User: The target is a DUF4365 domain-containing protein from Cyanobacteriota: MEAVMKRDLDYFIGERAEHLAIVYLTRSQDLVVERMKADYGLDMLVTILRDKLPTGRVFGVHIKGRDKAFKDIQQEASLVLSDQEKKYFQDLPFPVCVLFFTMDDDRGYYRWLKYPSESNQSLHILENNQWRSLDQEQVSQIIAEVNAWYNRKHQSAA

The starting design is a 66-residue minibinder: NKPKFDFYLEFRGDAKIALEMMLELSKIAKSAKSEKEFRKAVKKAEKEFRKKYPDAKFTVRAFVLN

Computed backbone of the complex, before any changes:
Amino acid sequence: MEAVMKRDLDYFIGERAEHLAIVYLTRSQDLVVERMKADYGLDMLVTILRDKLPTGRVFGVHIKGRDKAFKDIQQEASLVLSDQEKKYFQDLPFPVCVLFFTMDDDRGYYRWLKYPSESNQSLHILENNQWRSLDQEQVSQIIAEVNAWYNRKHQSAA
Amino acid sequence: NKPKFDFYLEFRGDAKIALEMMLELSKIAKSAKSEKEFRKAVKKAEKEFRKKYPDAKFTVRAFVLN
């Protein structure tokens, strides 16, 4: 007789948040989303397409979720990374955003963890950044900012 | 503080392979002490990746940041 496995709340939240992230990101026809099985908090690697072809341009996604809606996300949401996670994300050579989903209302929010800066300076973990609502326009803005960052890298080539 | 070296990886295929390549290339870019050392290390890494992943379709471009 097989034992019935119990799901706990954290497993359910995590599973649903990853599915919501896929739904929000794949509203764009310019992205390929790959789920990662990394131990270090990189939940997805997203490849940007041009004319339906991969470009080699990527950004990473770290996914957070909770059951209850936010009253004030700027006050209530925190991004706590272990020392191991900080080192891992710092070493990634591409921009990283965080997607945060609330299960009560299926709302999404995002912020940058490693912002695609307009300068040629290296990407750094942002310790303070404001959350924004995640919608189709904001996904397009994320893509535009990552593309602009890669364009500047190309202009710096020797 | 300012990075001196960087790379661009074009890759079609498994994202886990692409991530492995990017992490190695990033390490090389951060540790290299001269352009000659950097370009040599990138070419060595590219050769090893082609041996390890003979079916992978990728290109690597190494460059110096201004």

Where do they meet?

Reply: The binder's first helix lies across the target's Met36, Val58 and Leu92 to Phe94, with its Lys30 pairing with Asp91. Its two strands reach the target's loop around Thr55 and the region from Tyr150 to Ala157. All structures and effects on binding here are computed, not measured.

User: Call the best design so far the template, beginning with this one. What do F7Q and A62I do to predicted binding?

Reply: They weaken it. The binder's Phe7 rests on the target's Pro93, whereas Gln7 only grazes Lys153, and the binder's Lys30 loses its salt bridge. Position 62 makes no steady contact either way. Losing the ring against proline may be the cost, but the edits come together.

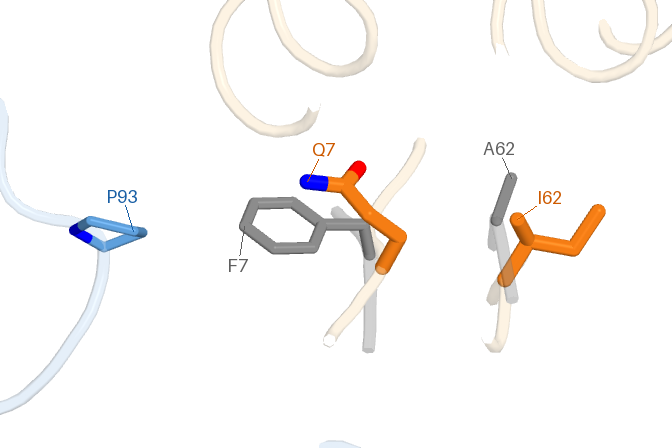
F7Q and A62I with the target's Pro93, showing old side chains in gray, new ones in orange and target residues in blue. Only one of the repeated predictions is pictured each time, with dashes for its possible hydrogen bonds; some don't hold up in repeat predictions, and the text doesn't count them.

User: What is the net effect of Y8T with S26Y?

Reply: No net effect is predicted. The binder's Tyr8 hydrogen-bonds to the target's Thr55 backbone and lies against Arg57, Tyr150 and His154; the smaller Thr8 touches only Gly56 and Tyr150. Meanwhile, Tyr26 extends Ser26's contact with the target's Pro93 to Asp91 and Leu92. A gain may offset a loss. The template stays.

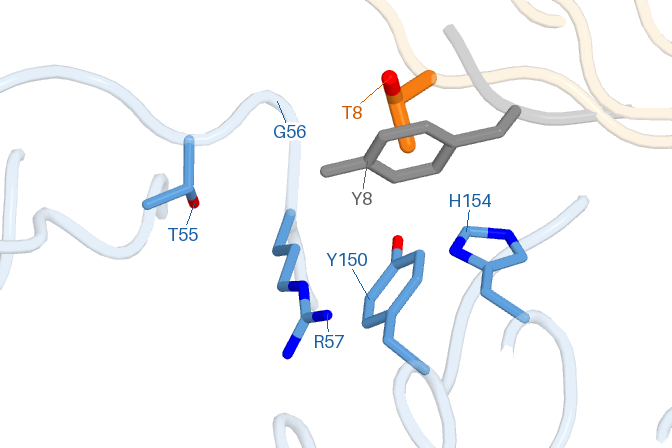
Y8T with the target's Thr55, Gly56, Arg57, Tyr150 and His154.

User: Do K16M and E24K improve recognition of the target?

Reply: Yes, predicted recognition improves, and this design becomes the template. The binder's Lys16 only brushes the target's Met36 and Lys37, while Met16 settles against Met36. An uncharged, greasy chain plausibly suits that neighbor better, though E24K, with no steady contact, may contribute. The binder also shifts, and its Phe11 gains a backbone hydrogen bond with the target's Gly56.

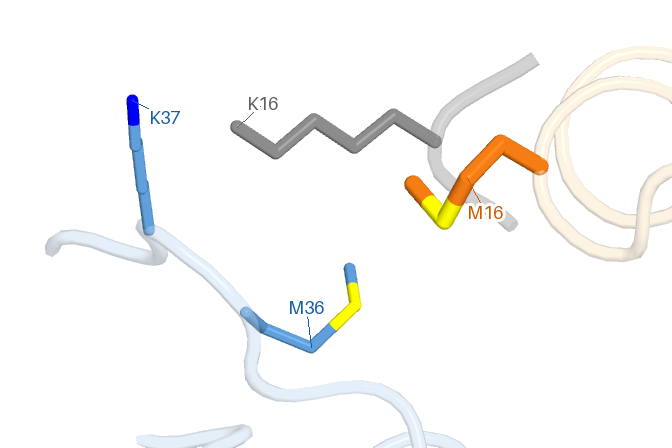
K16M with the target's Met36 and Lys37.

User: Consider F63A with L65R. Do they raise, lower or preserve binding?

Reply: They lower it sharply in the prediction. The binder's Phe63 covers the target's Lys153, Ser156 and Ala157, but Ala63 reaches only Ala157. Arg65 meets the target's Ser156, where Leu65 merely skims Asn120. The binder moves and loses its backbone bond to Gly56. Removing the broad ring is a plausible cause, though L65R may share the blame.

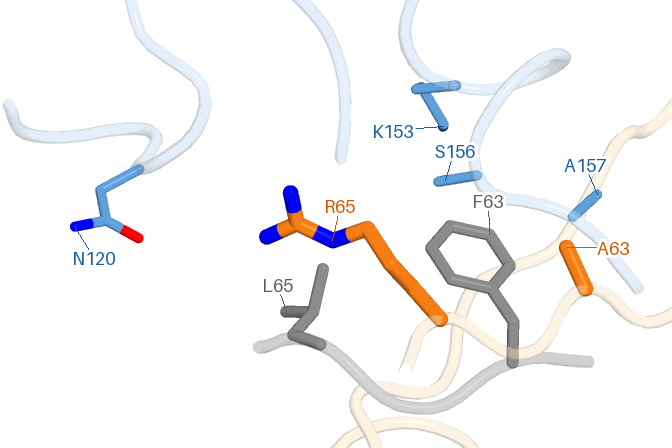
F63A and L65R with the target's Asn120, Lys153, Ser156 and Ala157.

User: Do G13L and K30Y compromise binding relative to the template?

Reply: Yes, severely, according to the model. The binder's Lys30 forms a salt bridge with the target's Asp91 and hydrogen-bonds to the backbone of Gln90 and Asp91. Uncharged Tyr30 keeps none of this. Leu13 loses Gly13's faint contact with the target's Pro54 and may restrict the binder's loop. Either edit could drive the accompanying shift in position.

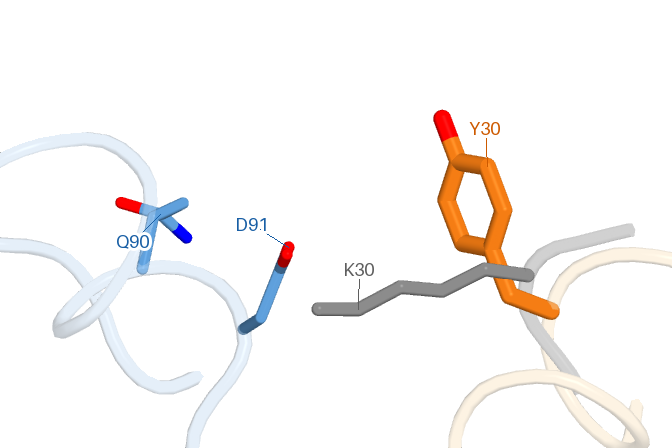
K30Y with the target's Gln90 and Asp91.

User: Is the A15P design expected to keep, gain or lose binding?

Reply: It is likely to gain, and becomes the template. The binder's Ala15 hardly reaches the target's Glu34, Leu45 and Thr47, whereas Pro15 sits against Glu34 and Thr47. Proline is often tolerated at the start of a helix, as here, and its compact ring seems to fill the gap.

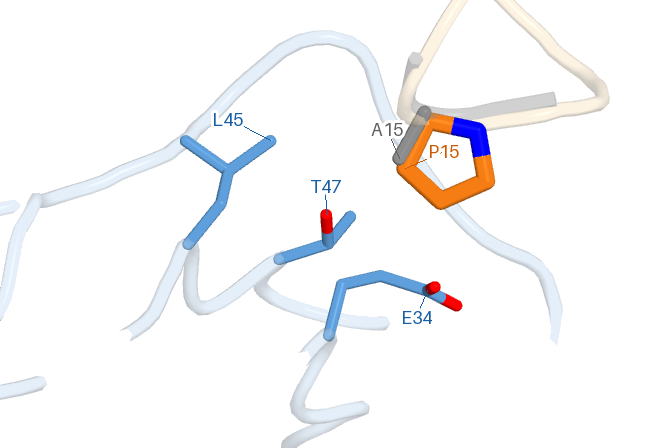
A15P with the target's Glu34, Leu45 and Thr47.

User: What do Y8G and L23I do to binding?

Reply: They greatly weaken predicted binding. In this template, the binder's Tyr8 hydrogen-bonds to the target's Arg57 and lies against Tyr150, Lys153 and His154. Gly8 has no steady contact. Ile23 touches the target's Leu92 instead of Leu23's partner Pro93, and the binder shifts. Threonine at position 8 is tolerated in an earlier pair, so having no side chain, which can also loosen a strand, may be the trouble. L23I could contribute too.

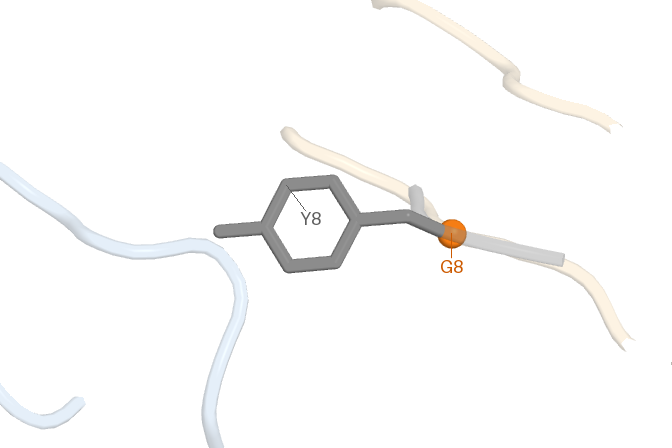
Y8G, with the old binder laid onto the new pose and no target residue close enough to draw.

User: What is the net effect of A18H with R61N?

Reply: Predicted binding is about level, so the template stays. The binder's His18 reaches the target's Gly56, where Ala18 has no steady contact. The shorter Asn61 gives up Arg61's hydrogen bond to the target's His154 and most of its contact with Ala157. These changes may cancel, or neither may matter much.

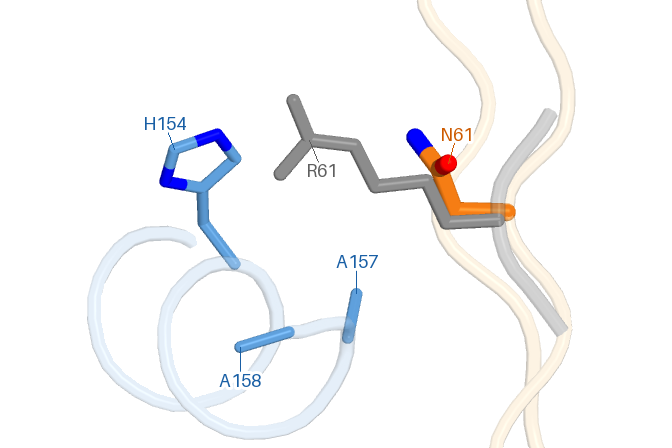
R61N with the target's His154, Ala157 and Ala158.

User: Do F11E and F63L improve recognition?

Reply: No, predicted recognition becomes far worse. The binder's Phe11 bonds backbone to backbone with the target's Gly56, but Glu11 makes no steady contact. Leu63 keeps the target's Ala157 and loses Ser156. The binder shifts, and its Tyr8 loses several partners. Glutamate has the same backbone groups, so the Phe11 ring may help position the strand, although neither edit is tested alone.

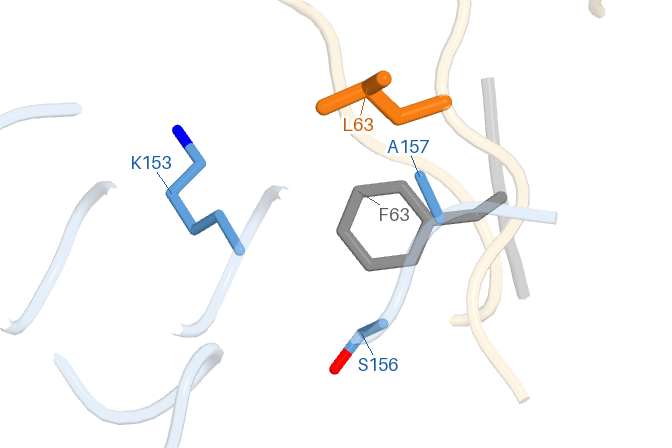
F63L with the target's Lys153, Ser156 and Ala157.

User: Consider S26H. Does it raise, lower or preserve binding?

Reply: It preserves predicted binding, and is not carried forward. Like Ser26, the binder's His26 touches the target's Pro93. It adds a hydrogen bond to the Asp91 backbone, but the binder's Lys30 loses its own bond there, which may make this an even exchange.

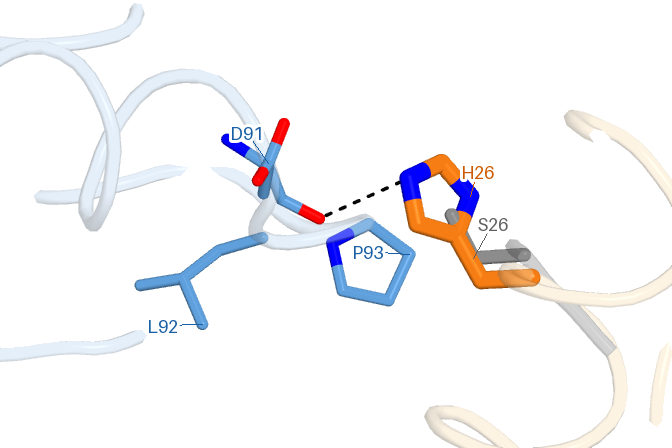
S26H with the target's Asp91, Leu92 and Pro93.

User: Does P15H compromise binding?

Reply: Yes, the predicted loss is large. The binder's His15 keeps contact with the target's Glu34 and even hydrogen-bonds to it, but loses Pro15's contact with Thr47. The contacts hardly explain so large a drop. Since proline also outperforms alanine, a compact, rigid residue may fit best here.

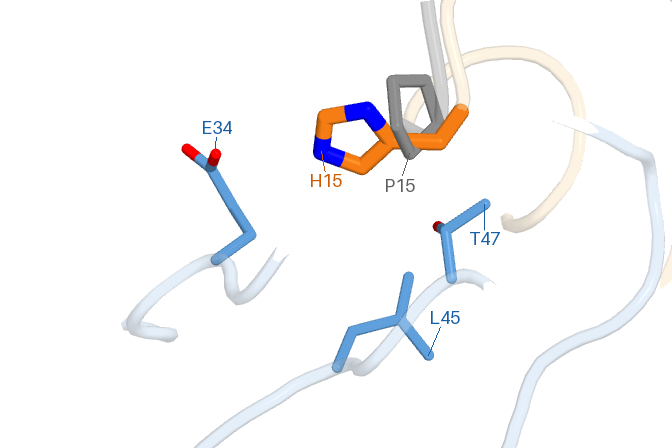
P15H with the target's Glu34, Leu45 and Thr47.

User: Is a design with K4N and A18N expected to keep, gain or lose binding?

Reply: It is expected to gain, and becomes the template. Unlike Ala18, the binder's Asn18 rests on the target's Gly56 and hydrogen-bonds to its backbone. Glycine leaves its backbone accessible, which suits a short amide. The binder's Met22 also gains contact with the target's Phe94. Position 4 has no steady contact before or after, so A18N is the likelier cause, though it is not isolated.

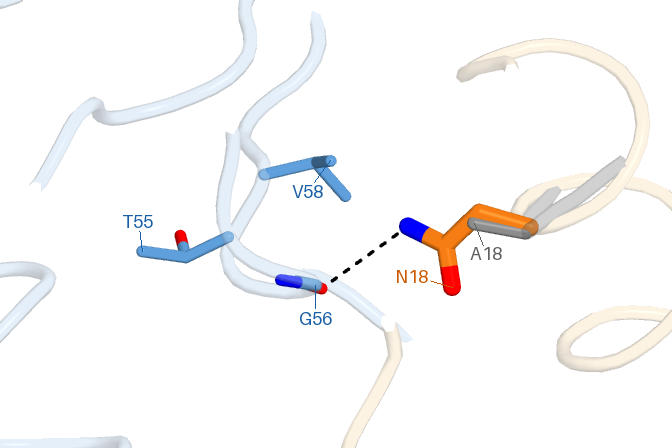
A18N with the target's Thr55, Gly56 and Val58.

User: What do S26H and F63Y do to this template's binding?

Reply: Nothing notable; predicted binding holds steady. The binder's His26 keeps Ser26's contact with the target's Pro93 and adds contact and a backbone hydrogen bond at Asp91. Tyr63 covers the target's Ser156 and Ala157 just as Phe63 does. Neither edit is kept.

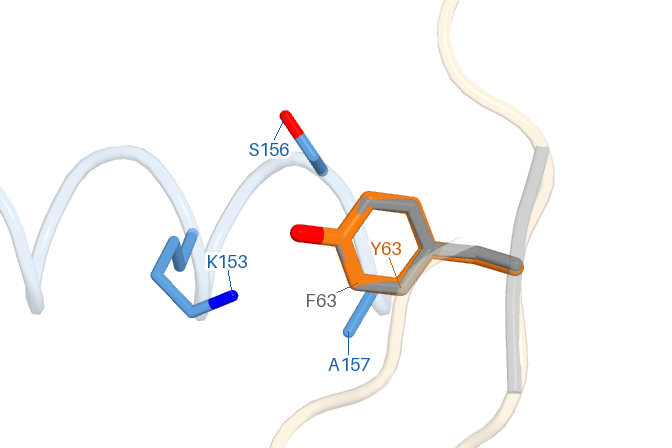
F63Y with the target's Lys153, Ser156 and Ala157.

User: What is the net effect of F63Y alone?

Reply: None is predicted. Either ring on the binder lies against the target's Ser156 and Ala157, so the added hydroxyl seems to be tolerated without helping.

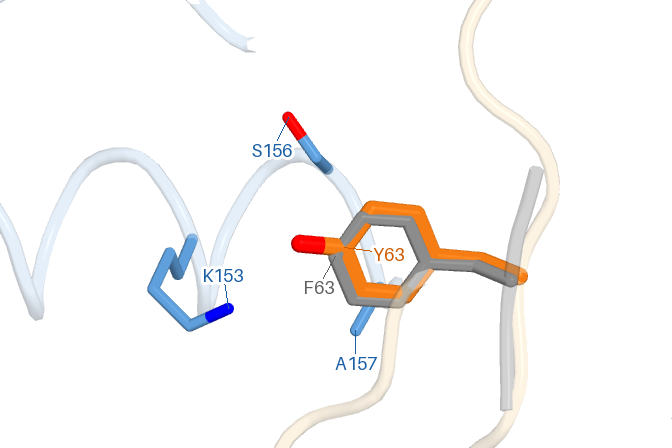
F63Y alone with the target's Lys153, Ser156 and Ala157.

User: Does F63Y with N66Q improve recognition?

Reply: No, predicted recognition is essentially unchanged. The binder's Tyr63 keeps the same packing and here adds a hydrogen bond to the target's Lys153, perhaps too exposed to water to count for much. Neither Asn66 nor Gln66, at the binder's end, makes steady contact.

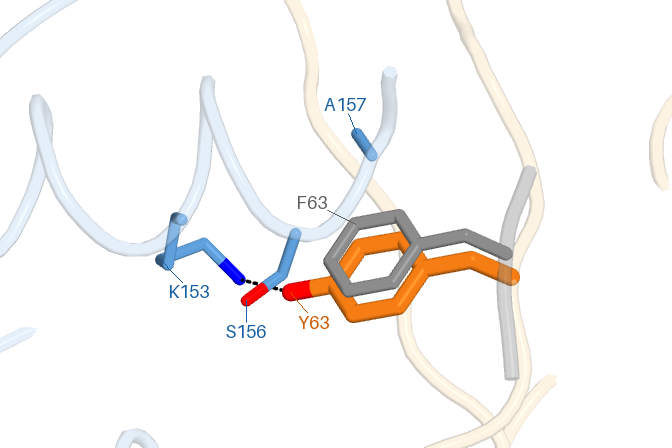
F63Y, from the design with N66Q, with the target's Lys153, Ser156 and Ala157.

User: Consider S26H alone on this template. Does it raise, lower or preserve binding?

Reply: It preserves binding in the model, so Ser26 stays. The binder's His26 again keeps the target's Pro93 and bonds to the Asp91 backbone. This time Lys30 gives up nothing, so the extra bond itself appears to be worth little.

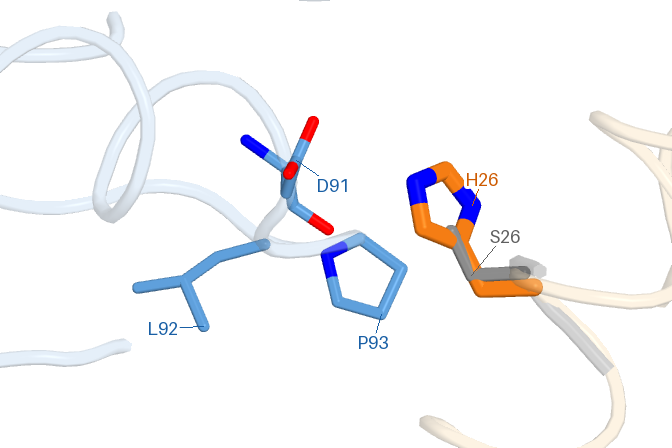
S26H with the target's Asp91, Leu92 and Pro93.

User: Do S26F and K30N compromise binding?

Reply: Yes, predicted binding falls steeply. The binder's Phe26 keeps the target's Pro93 and adds Asp91, but the short, neutral Asn30 loses both Lys30's salt bridge and its backbone hydrogen bond with Asp91. Other rings are tolerated at position 26, and both designs that replace Lys30 fare badly, which points to K30N without proving it.

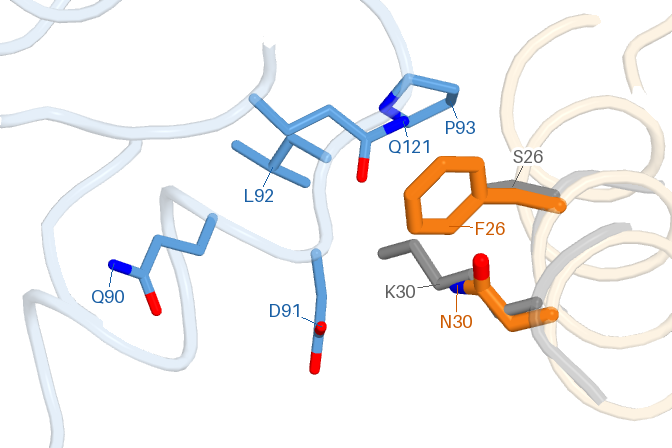
S26F and K30N with the target's Gln90, Asp91, Leu92, Pro93 and Gln121.

User: Which design is best overall?

Reply: The one carrying K4N, A15P, K16M, A18N and E24K: NKPNFDFYLEFRGDPMINLEMMLKLSKIAKSAKSEKEFRKAVKKAEKEFRKKYPDAKFTVRAFVLN

It is predicted to bind far better than the starting design, and its interface is modelled with confidence.

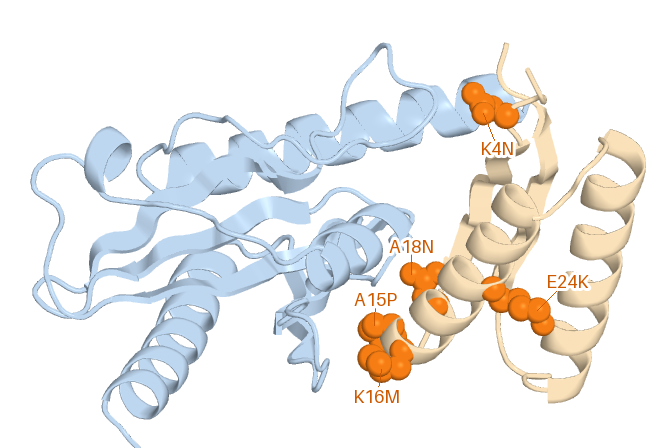
The final complex, with the target in pale blue, the binder in pale orange and side chains that differ from the start as orange spheres.

User: What does this target want from a binder?

Reply: The predictions favor a largely nonpolar helix face with a few well-placed polar groups. On the binder, that means compact Pro15 against the target's Glu34, Met16 against Met36, and Leu19, Met22 and Leu23 over the patch formed by Leu45, Val58, Pro93 and Phe94. The binder's Asn18 offers an amide to the target's Gly56 backbone, and Lys30 a long, positive side chain to Asp91.

On the binder's strands, they favor aromatic residues: Phe7 at the target's Pro93, Tyr8 between Arg57 and the helix bearing Tyr150, Phe11 with its backbone paired to Gly56, and phenylalanine or tyrosine at position 63 over Ser156 and Ala157. Binder position 26 accepts serine or histidine equally well.

The clearest thing to avoid is histidine at binder position 15. Paired edits also argue against removing the charge at 30, putting glycine at 8, or losing the rings at 7, 11 and 63. An extra hydrogen bond alone does not reliably improve predicted binding.